Reading a minibinder interface through its mutants

The starting design is a 70-residue minibinder that lays two helices against its target, the Protein NO VEIN C-terminal domain-containing protein of Macrococcus caseolyticus.

Target sequence: MRLDALGILDNAVIPDKKRVVTIIEGTPSSRVPGEFSRRSPYKRNYIKDTIVNLKTGFSGEQLVMDYEVKRLKKSGYAERIEHVSLTDDSLGYDLLSFEEDGRYRYIEVKTTKFNISSSGSYYISANELKCAQNKNYWIYYVVDVESDNPKLYLMKNPFKDKQIHLEPISYKVNFKL

Starting binder: SRRDLIERLIKANIALAKLLRRLRESANEAKDDDESDDDKSVRRIRNRVIRRWIARARAAIAEIIRELLA

Predicted complex (target, then binder):
């Protein structure tokens, strides 16, 4: 199936010339519910929702990649960044990057097109939580990703912060017949 | 599962298309005489990384197609 048959490529408008990205260190507050917690899932077009989510997530990953290249240029590690989720999204992280001293930094990118001011929410998988237990794990949270001034929150291993609230939202049921 | 393979194929093709477009935009940026030497260096590093990711995406697409046809 060609992607243009679904209108995907025709809707992928390349943005304008320049964005200003605001970098914020630290974990946002956990007291404000995420936008998806207030939406009805029964009205969605499954295929279009999947395509929109892929576009939003990939735009955030590109923004993060540009930031990481700039951050690591002087240390010499920028060329070694790997975008592992392009080929295997079961690993629990999107980018294999580096600290300036050469240790690995495992980055998961969470992206929204909505703006937030003081808090936010995002969804994580069991694989992502398991990855965070044993690695130098970071969440890079990109908000307002389609705007002229996206914000990039750099959150080092936020799941060890006792102020984080994890809310189960779905369960996968497996069975044999 | 077959559904999982189809989703991965869609993701990989979208990623490939965006990476190729990014590389073309970078070629147009290189025509700007106002670009600093530091910005040129960042652009060159980014492009080498993007080309490596393109090759990986193409390999992944080929593997997914092979699994779907098996």
């Amino acid at each position: 199936m060609r992607l243009d048959a679904l209108g995907i490529l025709d809707n992928a408008v390349i943005p304008d010339k320049k964005r200003v990205v605001t970098i914020i260190e630290g974990t946002p507050s956990s007291r404000v519910p995420g936008e998806f917690s207030r939406r009805s899932p029964y009205k969605r077009n499954y295929i279009k929702d999947t395509i929109v989510n892929l576009k939003t997530g990939f735009s955030g990953e590109q923004l993060v990649m540009d930031y990481e290249v700039k951050r690591l240029k002087k240390s010499g590690y920028a060329e070694r960044i790997e975008h592992v989720s392009l080929t295997d999204d079961s690993l629990g992280y999107d980018l294999l990057s580096f600290e300036e001293d050469g240790r690995y930094r495992y980055i998961e990118v969470k992206t929204t097109k909505f703006n937030i001011s003081s808090s936010g929410s995002y969804y994580i998988s069991a694989n992502e939580l398991k990855c965070a237990q044993n690695k130098n794990y970071w969440i890079y949270y990109v908000v307002d990703v389609e705007s002229d001034n996206p914000k990039l929150y750099l959150m080092k291993n936020p799941f060890k912060d006792k102020q984080i609230h994890l809310e189960p939202i779905s369960y996968k049921v497996n069975f044999k017949l | 599962s077959r559904r999982d393979l189809i989703e991965r194929l869609i993701k990989a093709n979208i990623a490939l298309a965006k990476l190729l477009r990014r590389l073309r935009e970078s070629a147009n940026e290189a025509k700007d005489d106002d670009e600093s030497d530091d910005d040129k260096s960042v652009r060159r590093i980014r492009n080498r990384v993007i080309r490596r990711w393109i090759a990986r995406a193409r390999a992944a697409i080929a593997e997914i197609i092979r699994e779907l046809l098996a």

On the binder's first helix, I14, A15 and K18 cover a largely hydrophobic patch around target I8, L54 and F58, while binder K11 and R22 pair with target D89 and D66. The second helix rests on target M65 and V69 and forms salt bridges to target K73, E79 and E82.

Every structure and change in binding here is computed, not measured. Each mutant alters the best binder so far, the incumbent, and is compared with it.

For predicted binding, is R3D/I45Y an upgrade or a downgrade?

Prediction: A large downgrade. Binder R3 only grazes target Y46, whereas binder I45 nestles among target V69, K73, A78 and E79. Tyrosine may be too bulky there, but the mutant cannot be placed reliably on the target, so the cause stays uncertain.

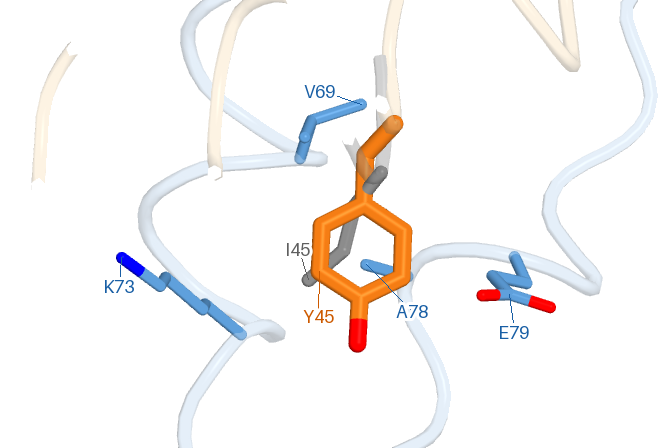
I45Y beside target V69, K73, A78 and E79, with the old side chain gray, the new one orange and target residues blue. Throughout, dashed lines are the polar contacts of just the one model drawn; some don't hold up in repeat predictions, and the text doesn't count them.

Is K18M expected to leave binding intact?

Prediction: Yes, and it improves it greatly. Methionine keeps the lysine's contacts with target K55 and F58 and adds target I14 and S59. A flexible, uncharged chain probably suits this greasy patch better, and it removes a positive charge beside target K55. This mutant becomes the incumbent.

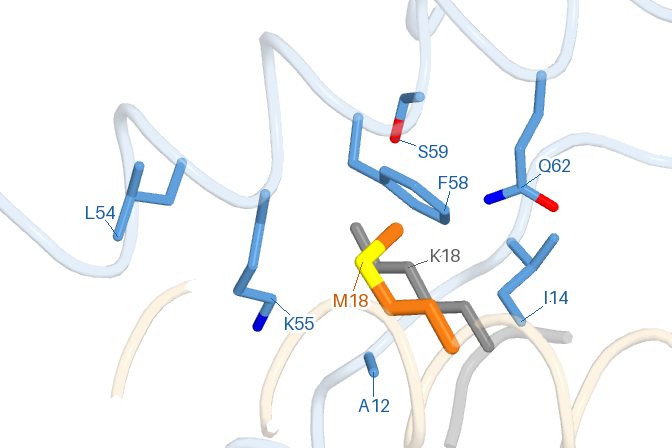
K18M among target I14, K55, F58 and S59.

Up, down, or flat: how does I50T/R52Q affect modelled binding?

Prediction: Down. On the second helix, threonine retains little of the isoleucine's contact with target M65. Glutamine keeps a hydrogen bond to the backbone of target E79 but loses the arginine's bond to target I81 and salt bridge to target E82. Either mutation could be responsible.

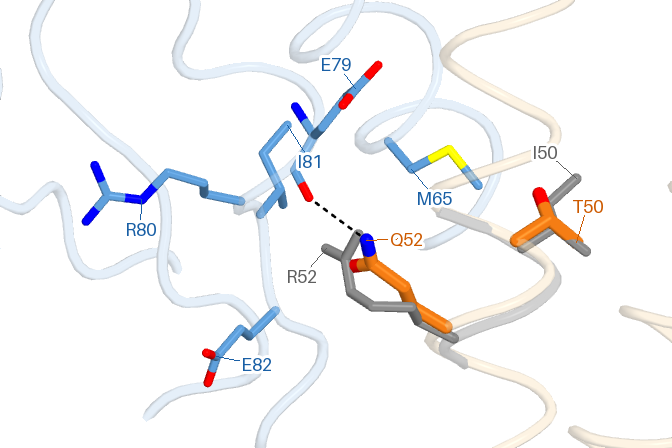
I50T/R52Q near target M65, E79, I81 and E82.

Would R21L/V49T help or hurt the predicted interaction?

Prediction: Hurt, badly. Binder R21 lies against target L9 and I14 and hydrogen-bonds to the former's backbone, while leucine meets only target A12. On the other helix, threonine gives up the valine's packing against target M65 and E79. Loosening both helices at once may explain the size of the loss.

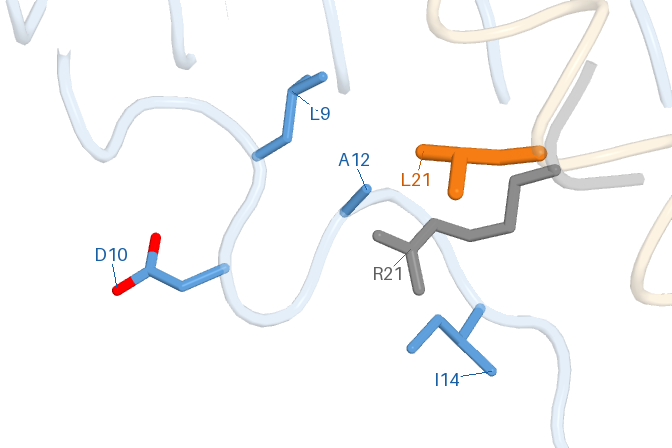
R21L near target L9, A12 and I14.

Is A15Q/R21Y an upgrade or a downgrade for computed binding?

Prediction: Neither; a sideways move. Glutamine stays on target F58 and also reaches target L86. Tyrosine loses the arginine's backbone hydrogen bond but still covers target L9 and I14. The changes may be individually small or may cancel, and neither is kept.

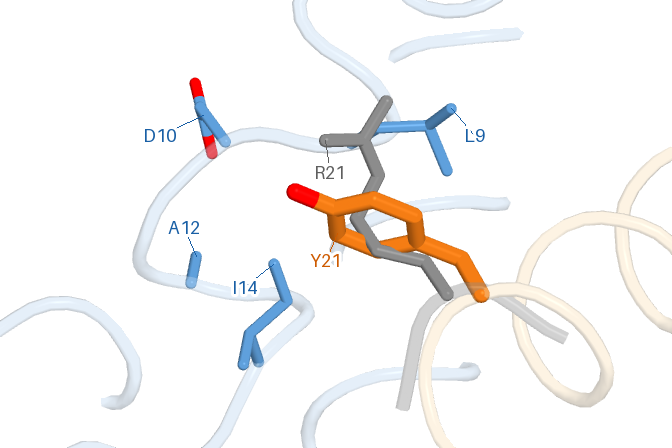
R21Y beside target L9 and I14.

Does V42S leave predicted binding intact?

Prediction: Yes, essentially untouched. Valine, on the second helix, leans against target K70 and K73, and serine trades that packing for a hydrogen bond to the latter. Lysine offers both a hydrocarbon stem and a polar tip, which may be why either partner serves. The incumbent stays.

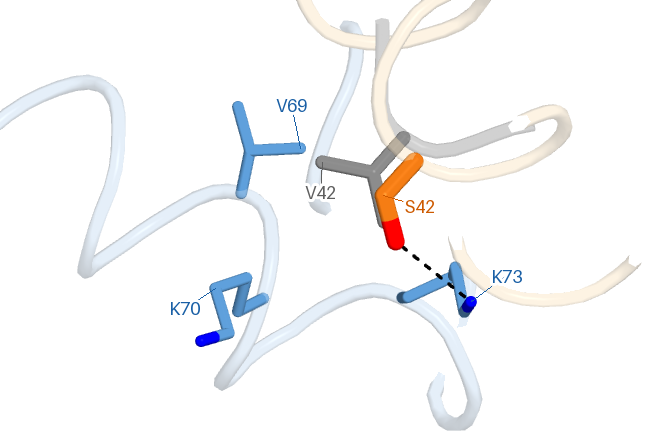
V42S beside target V69, K70 and K73.

Does L19D/R21L send modelled binding up, down, or leave it flat?

Prediction: Down. Aspartate exchanges hydrophobic contact with target F58 for a hydrogen bond to target Q62, plausibly a poor trade beside an aromatic ring. The new leucine at binder position 21 touches target L9 but cannot bond to its backbone as arginine does. The two effects cannot be separated.

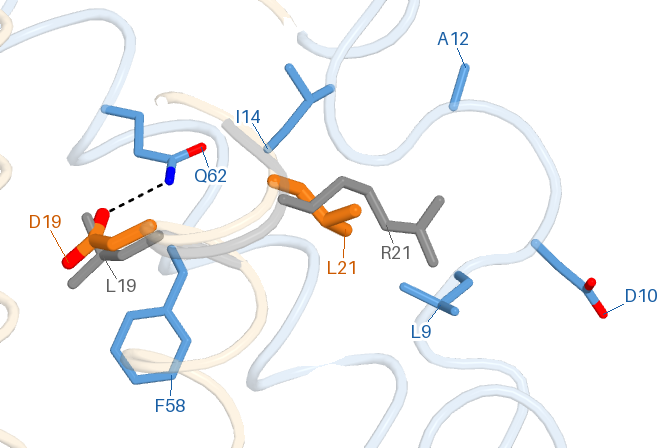
L19D/R21L near target L9, I14, F58 and Q62.

Would R21K be expected to help or hurt the interaction?

Prediction: Neither, really. Lysine keeps the positive charge but settles against target V13, leaving target L9 and I14. Since this mutation comes alone, it suggests that the arginine's particular contacts, including its hydrogen bond, are replaceable. The incumbent retains arginine.

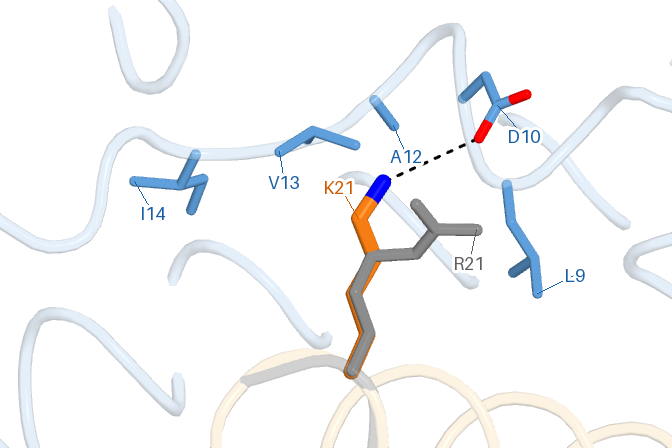
R21K near target L9, V13 and I14.

For modelled binding, is L9M/L19F an upgrade or a downgrade?

Prediction: Neither; it comes out about level. Binder position 9 makes no lasting target contact with either side chain. At binder position 19, phenylalanine rests on target L86 instead of F58, while binder K11 and I14 pick up contact with that ring, perhaps compensating. Neither mutation is carried forward.

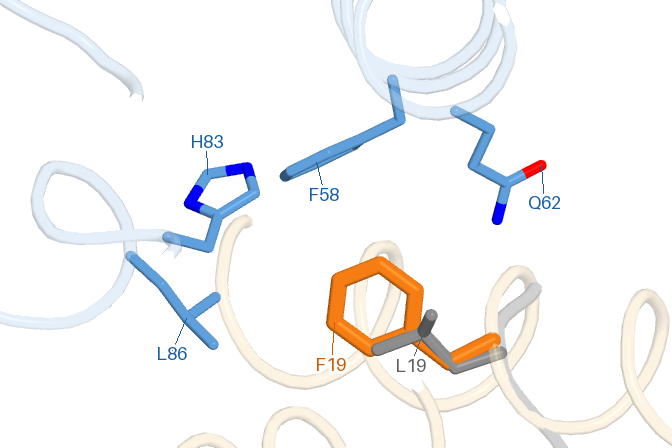
L19F near target F58 and L86.

Does R46W leave computed binding intact?

Prediction: No, it impairs it severely. The second-helix arginine only brushes target M65, D66 and V69, and tryptophan sits more firmly on that methionine. Binder R21 and R22 lose contacts, but V42S sheds those harmlessly, so contacts explain little. Added bulk, or lost positive charge near target D66, may matter.

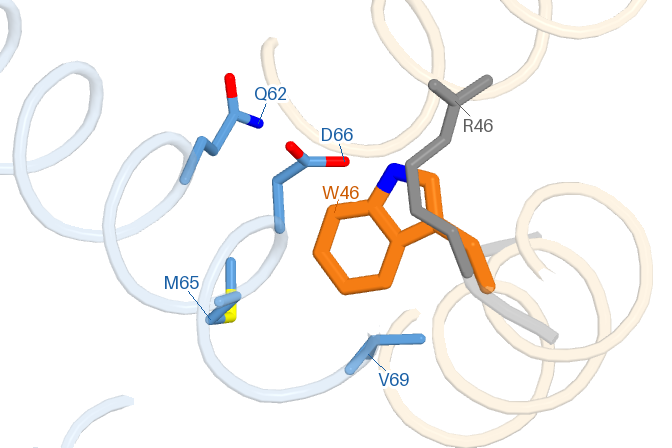
R46W beside target M65, D66 and V69.

Up, down, or flat: where does V49Y/I50D take predicted binding?

Prediction: Down. Tyrosine keeps the valine's partners, target M65 and E79, and adds both packing and hydrogen bonds along the target backbone from A78 to I81. Aspartate, however, abandons target M65, and binder R22 loses its bond to target Q62. A charge beside methionine or crowding by the ring could outweigh the new contacts.

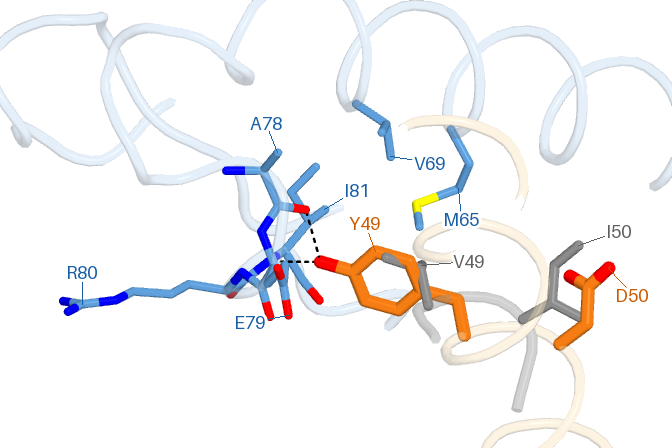
V49Y/I50D near target M65, V69 and A78 through I81.

Would A15S/I45W help or hurt the modelled interaction?

Prediction: Hurt, by a wide margin. Serine touches target F58 as alanine does, though it brings a hydroxyl to a nonpolar surface. Tryptophan keeps target K73, A78 and E79 but loses the isoleucine's contact with target V69. This echoes I45Y and hints that large rings fit poorly, although neither is tested alone.

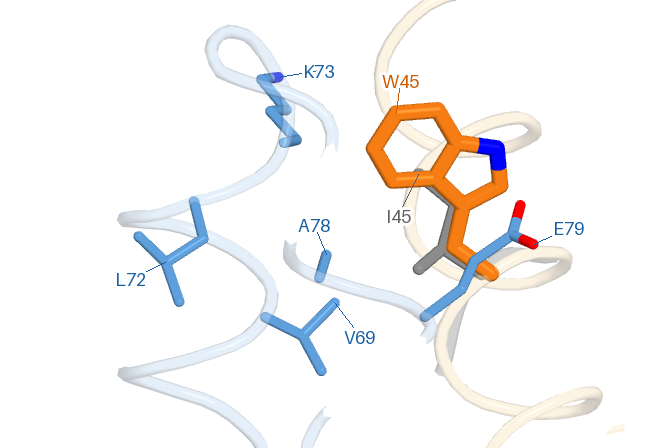
I45W among target V69, K73, A78 and E79.

Is I14K/R22K an upgrade or a downgrade in expected binding?

Prediction: A steep downgrade. Binder I14 fits against target I8, I51 and L54, and lysine keeps only the last, probably paying to put a charge among hydrophobic groups. At binder position 22, lysine preserves the salt bridge to target D66 but loses target I14 and Q62, which may add to the cost.

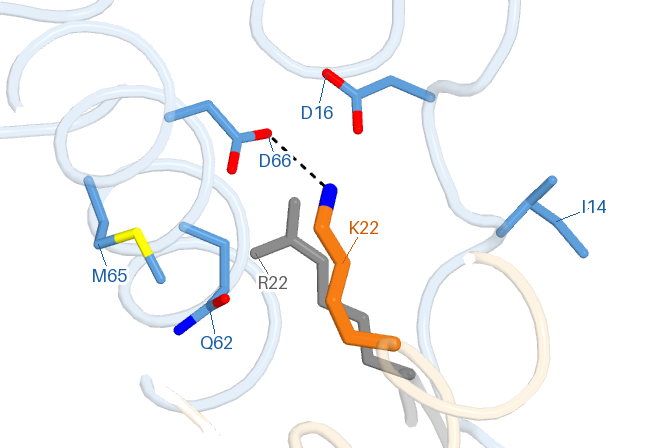
R22K near target I14, Q62 and D66.

Does I10L/I14V leave modelled binding intact?

Prediction: Yes, and it improves it. Binder I10 only skims the target, whereas leucine settles against target I51 and L54. One helical turn along, valine keeps target L54 and swaps target I8 and I51 for L3 and K55. The pair seems to fit this patch better while staying hydrophobic, and both mutations join K18M in the incumbent.

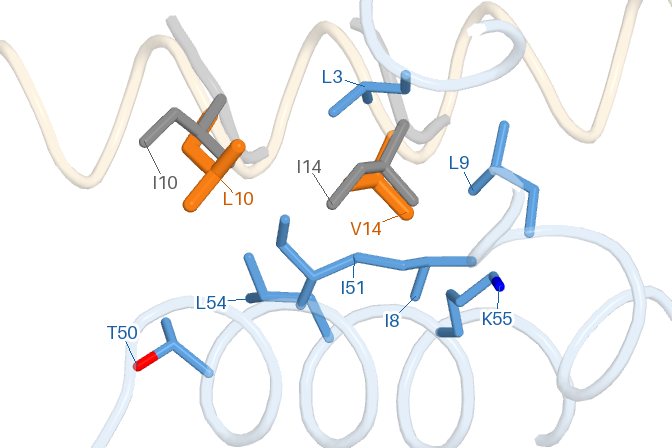
I10L/I14V among target L3, I8, I51, L54 and K55.

Up, down, or flat: how does W53D affect computed binding?

Prediction: Up. The second-helix tryptophan touches target F58, M65, E82, H83 and L95 and bonds to the backbone of target I81, while aspartate meets only target L86. These contacts do not explain the gain. Removing the ring may let the binder reseat, since binder K11 regains its salt bridge to target D89 and binder R22 its bond to target Q62. W53D enters the incumbent.

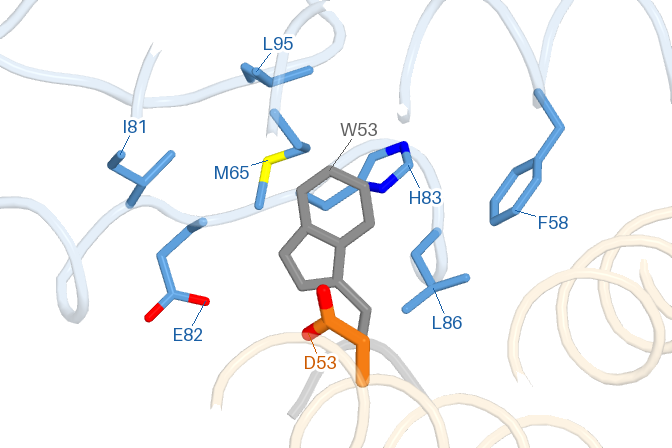
W53D near target F58, M65, I81, H83 and L86.

Would R22E/E25K help or hurt the predicted interaction?

Prediction: Neither, really. Glutamate forfeits the arginine's salt bridges to target D16 and D66 and puts a like charge near the latter. The new lysine, at a previously idle position, bonds to the backbone of target P15, and binder R46 switches its salt bridge from target D16 to D66. These shifts may offset the loss, and the incumbent holds.

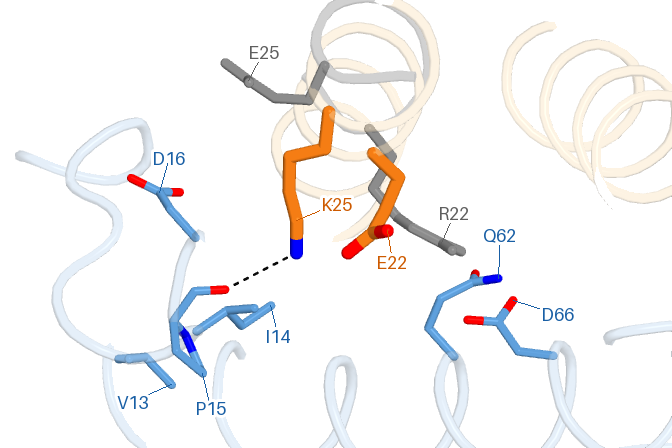
R22E/E25K near target P15, D16, Q62 and D66.

For predicted binding, is V42F/I45V an upgrade or a downgrade?

Prediction: Neither; a step sideways. Phenylalanine keeps target K70 and exchanges target K73 for D66 and V69. Valine at binder position 45 retains the isoleucine's contacts with target V69, K73 and E79, suggesting that a smaller branched chain suffices. The pair is not adopted.

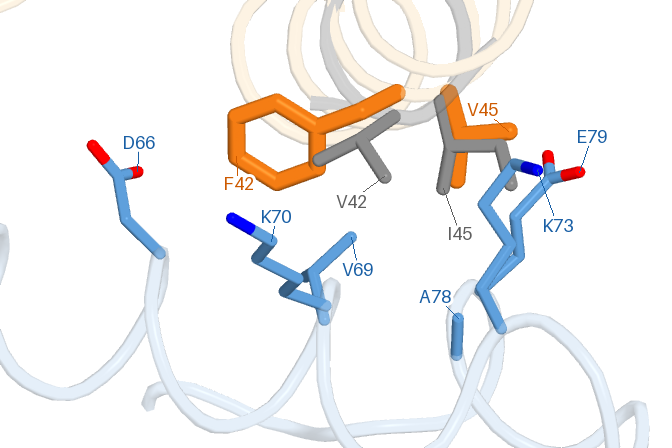
V42F/I45V beside target D66, V69, K70, K73 and E79.

The best design overall is I10L/I14V/K18M/W53D. It is predicted to bind far better than the start, and its interface is modelled with confidence.

Final binder: SRRDLIERLLKANVALAMLLRRLRESANEAKDDDESDDDKSVRRIRNRVIRRDIARARAAIAEIIRELLA

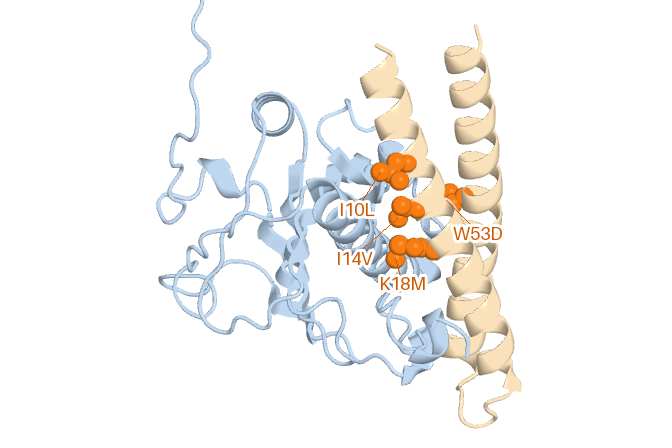
The final complex, with the target pale blue, the binder pale orange and the side chains of I10L/I14V/K18M/W53D as orange spheres.

What does this target want from a binder? The predictions favor nonpolar side chains on the first helix, facing target L54, K55 and F58. Methionine at binder position 18 has the clearest support, followed by leucine and valine together at 10 and 14, with binder A15 and L19 completing the patch. Mutants that put a charge at 14 or 19 fare worse, though each carries another mutation.

On the second helix, the predictions favor a compact branched residue at 45 against target V69, and aspartate over tryptophan at 53. They also favor keeping binder R46 near target D16 and D66, and probably binder R52, which bonds to the target backbone and pairs with target E82. Binder positions 21 and 42 allow more variety, although both mutants with leucine at 21 lose ground.

The changes to avoid, by these predictions, are tryptophan at binder position 46 and, less certainly, large rings at 45 and polar replacements at 49 and 50. Above all, they favor matching each side chain's size and polarity to its patch over simply adding contacts.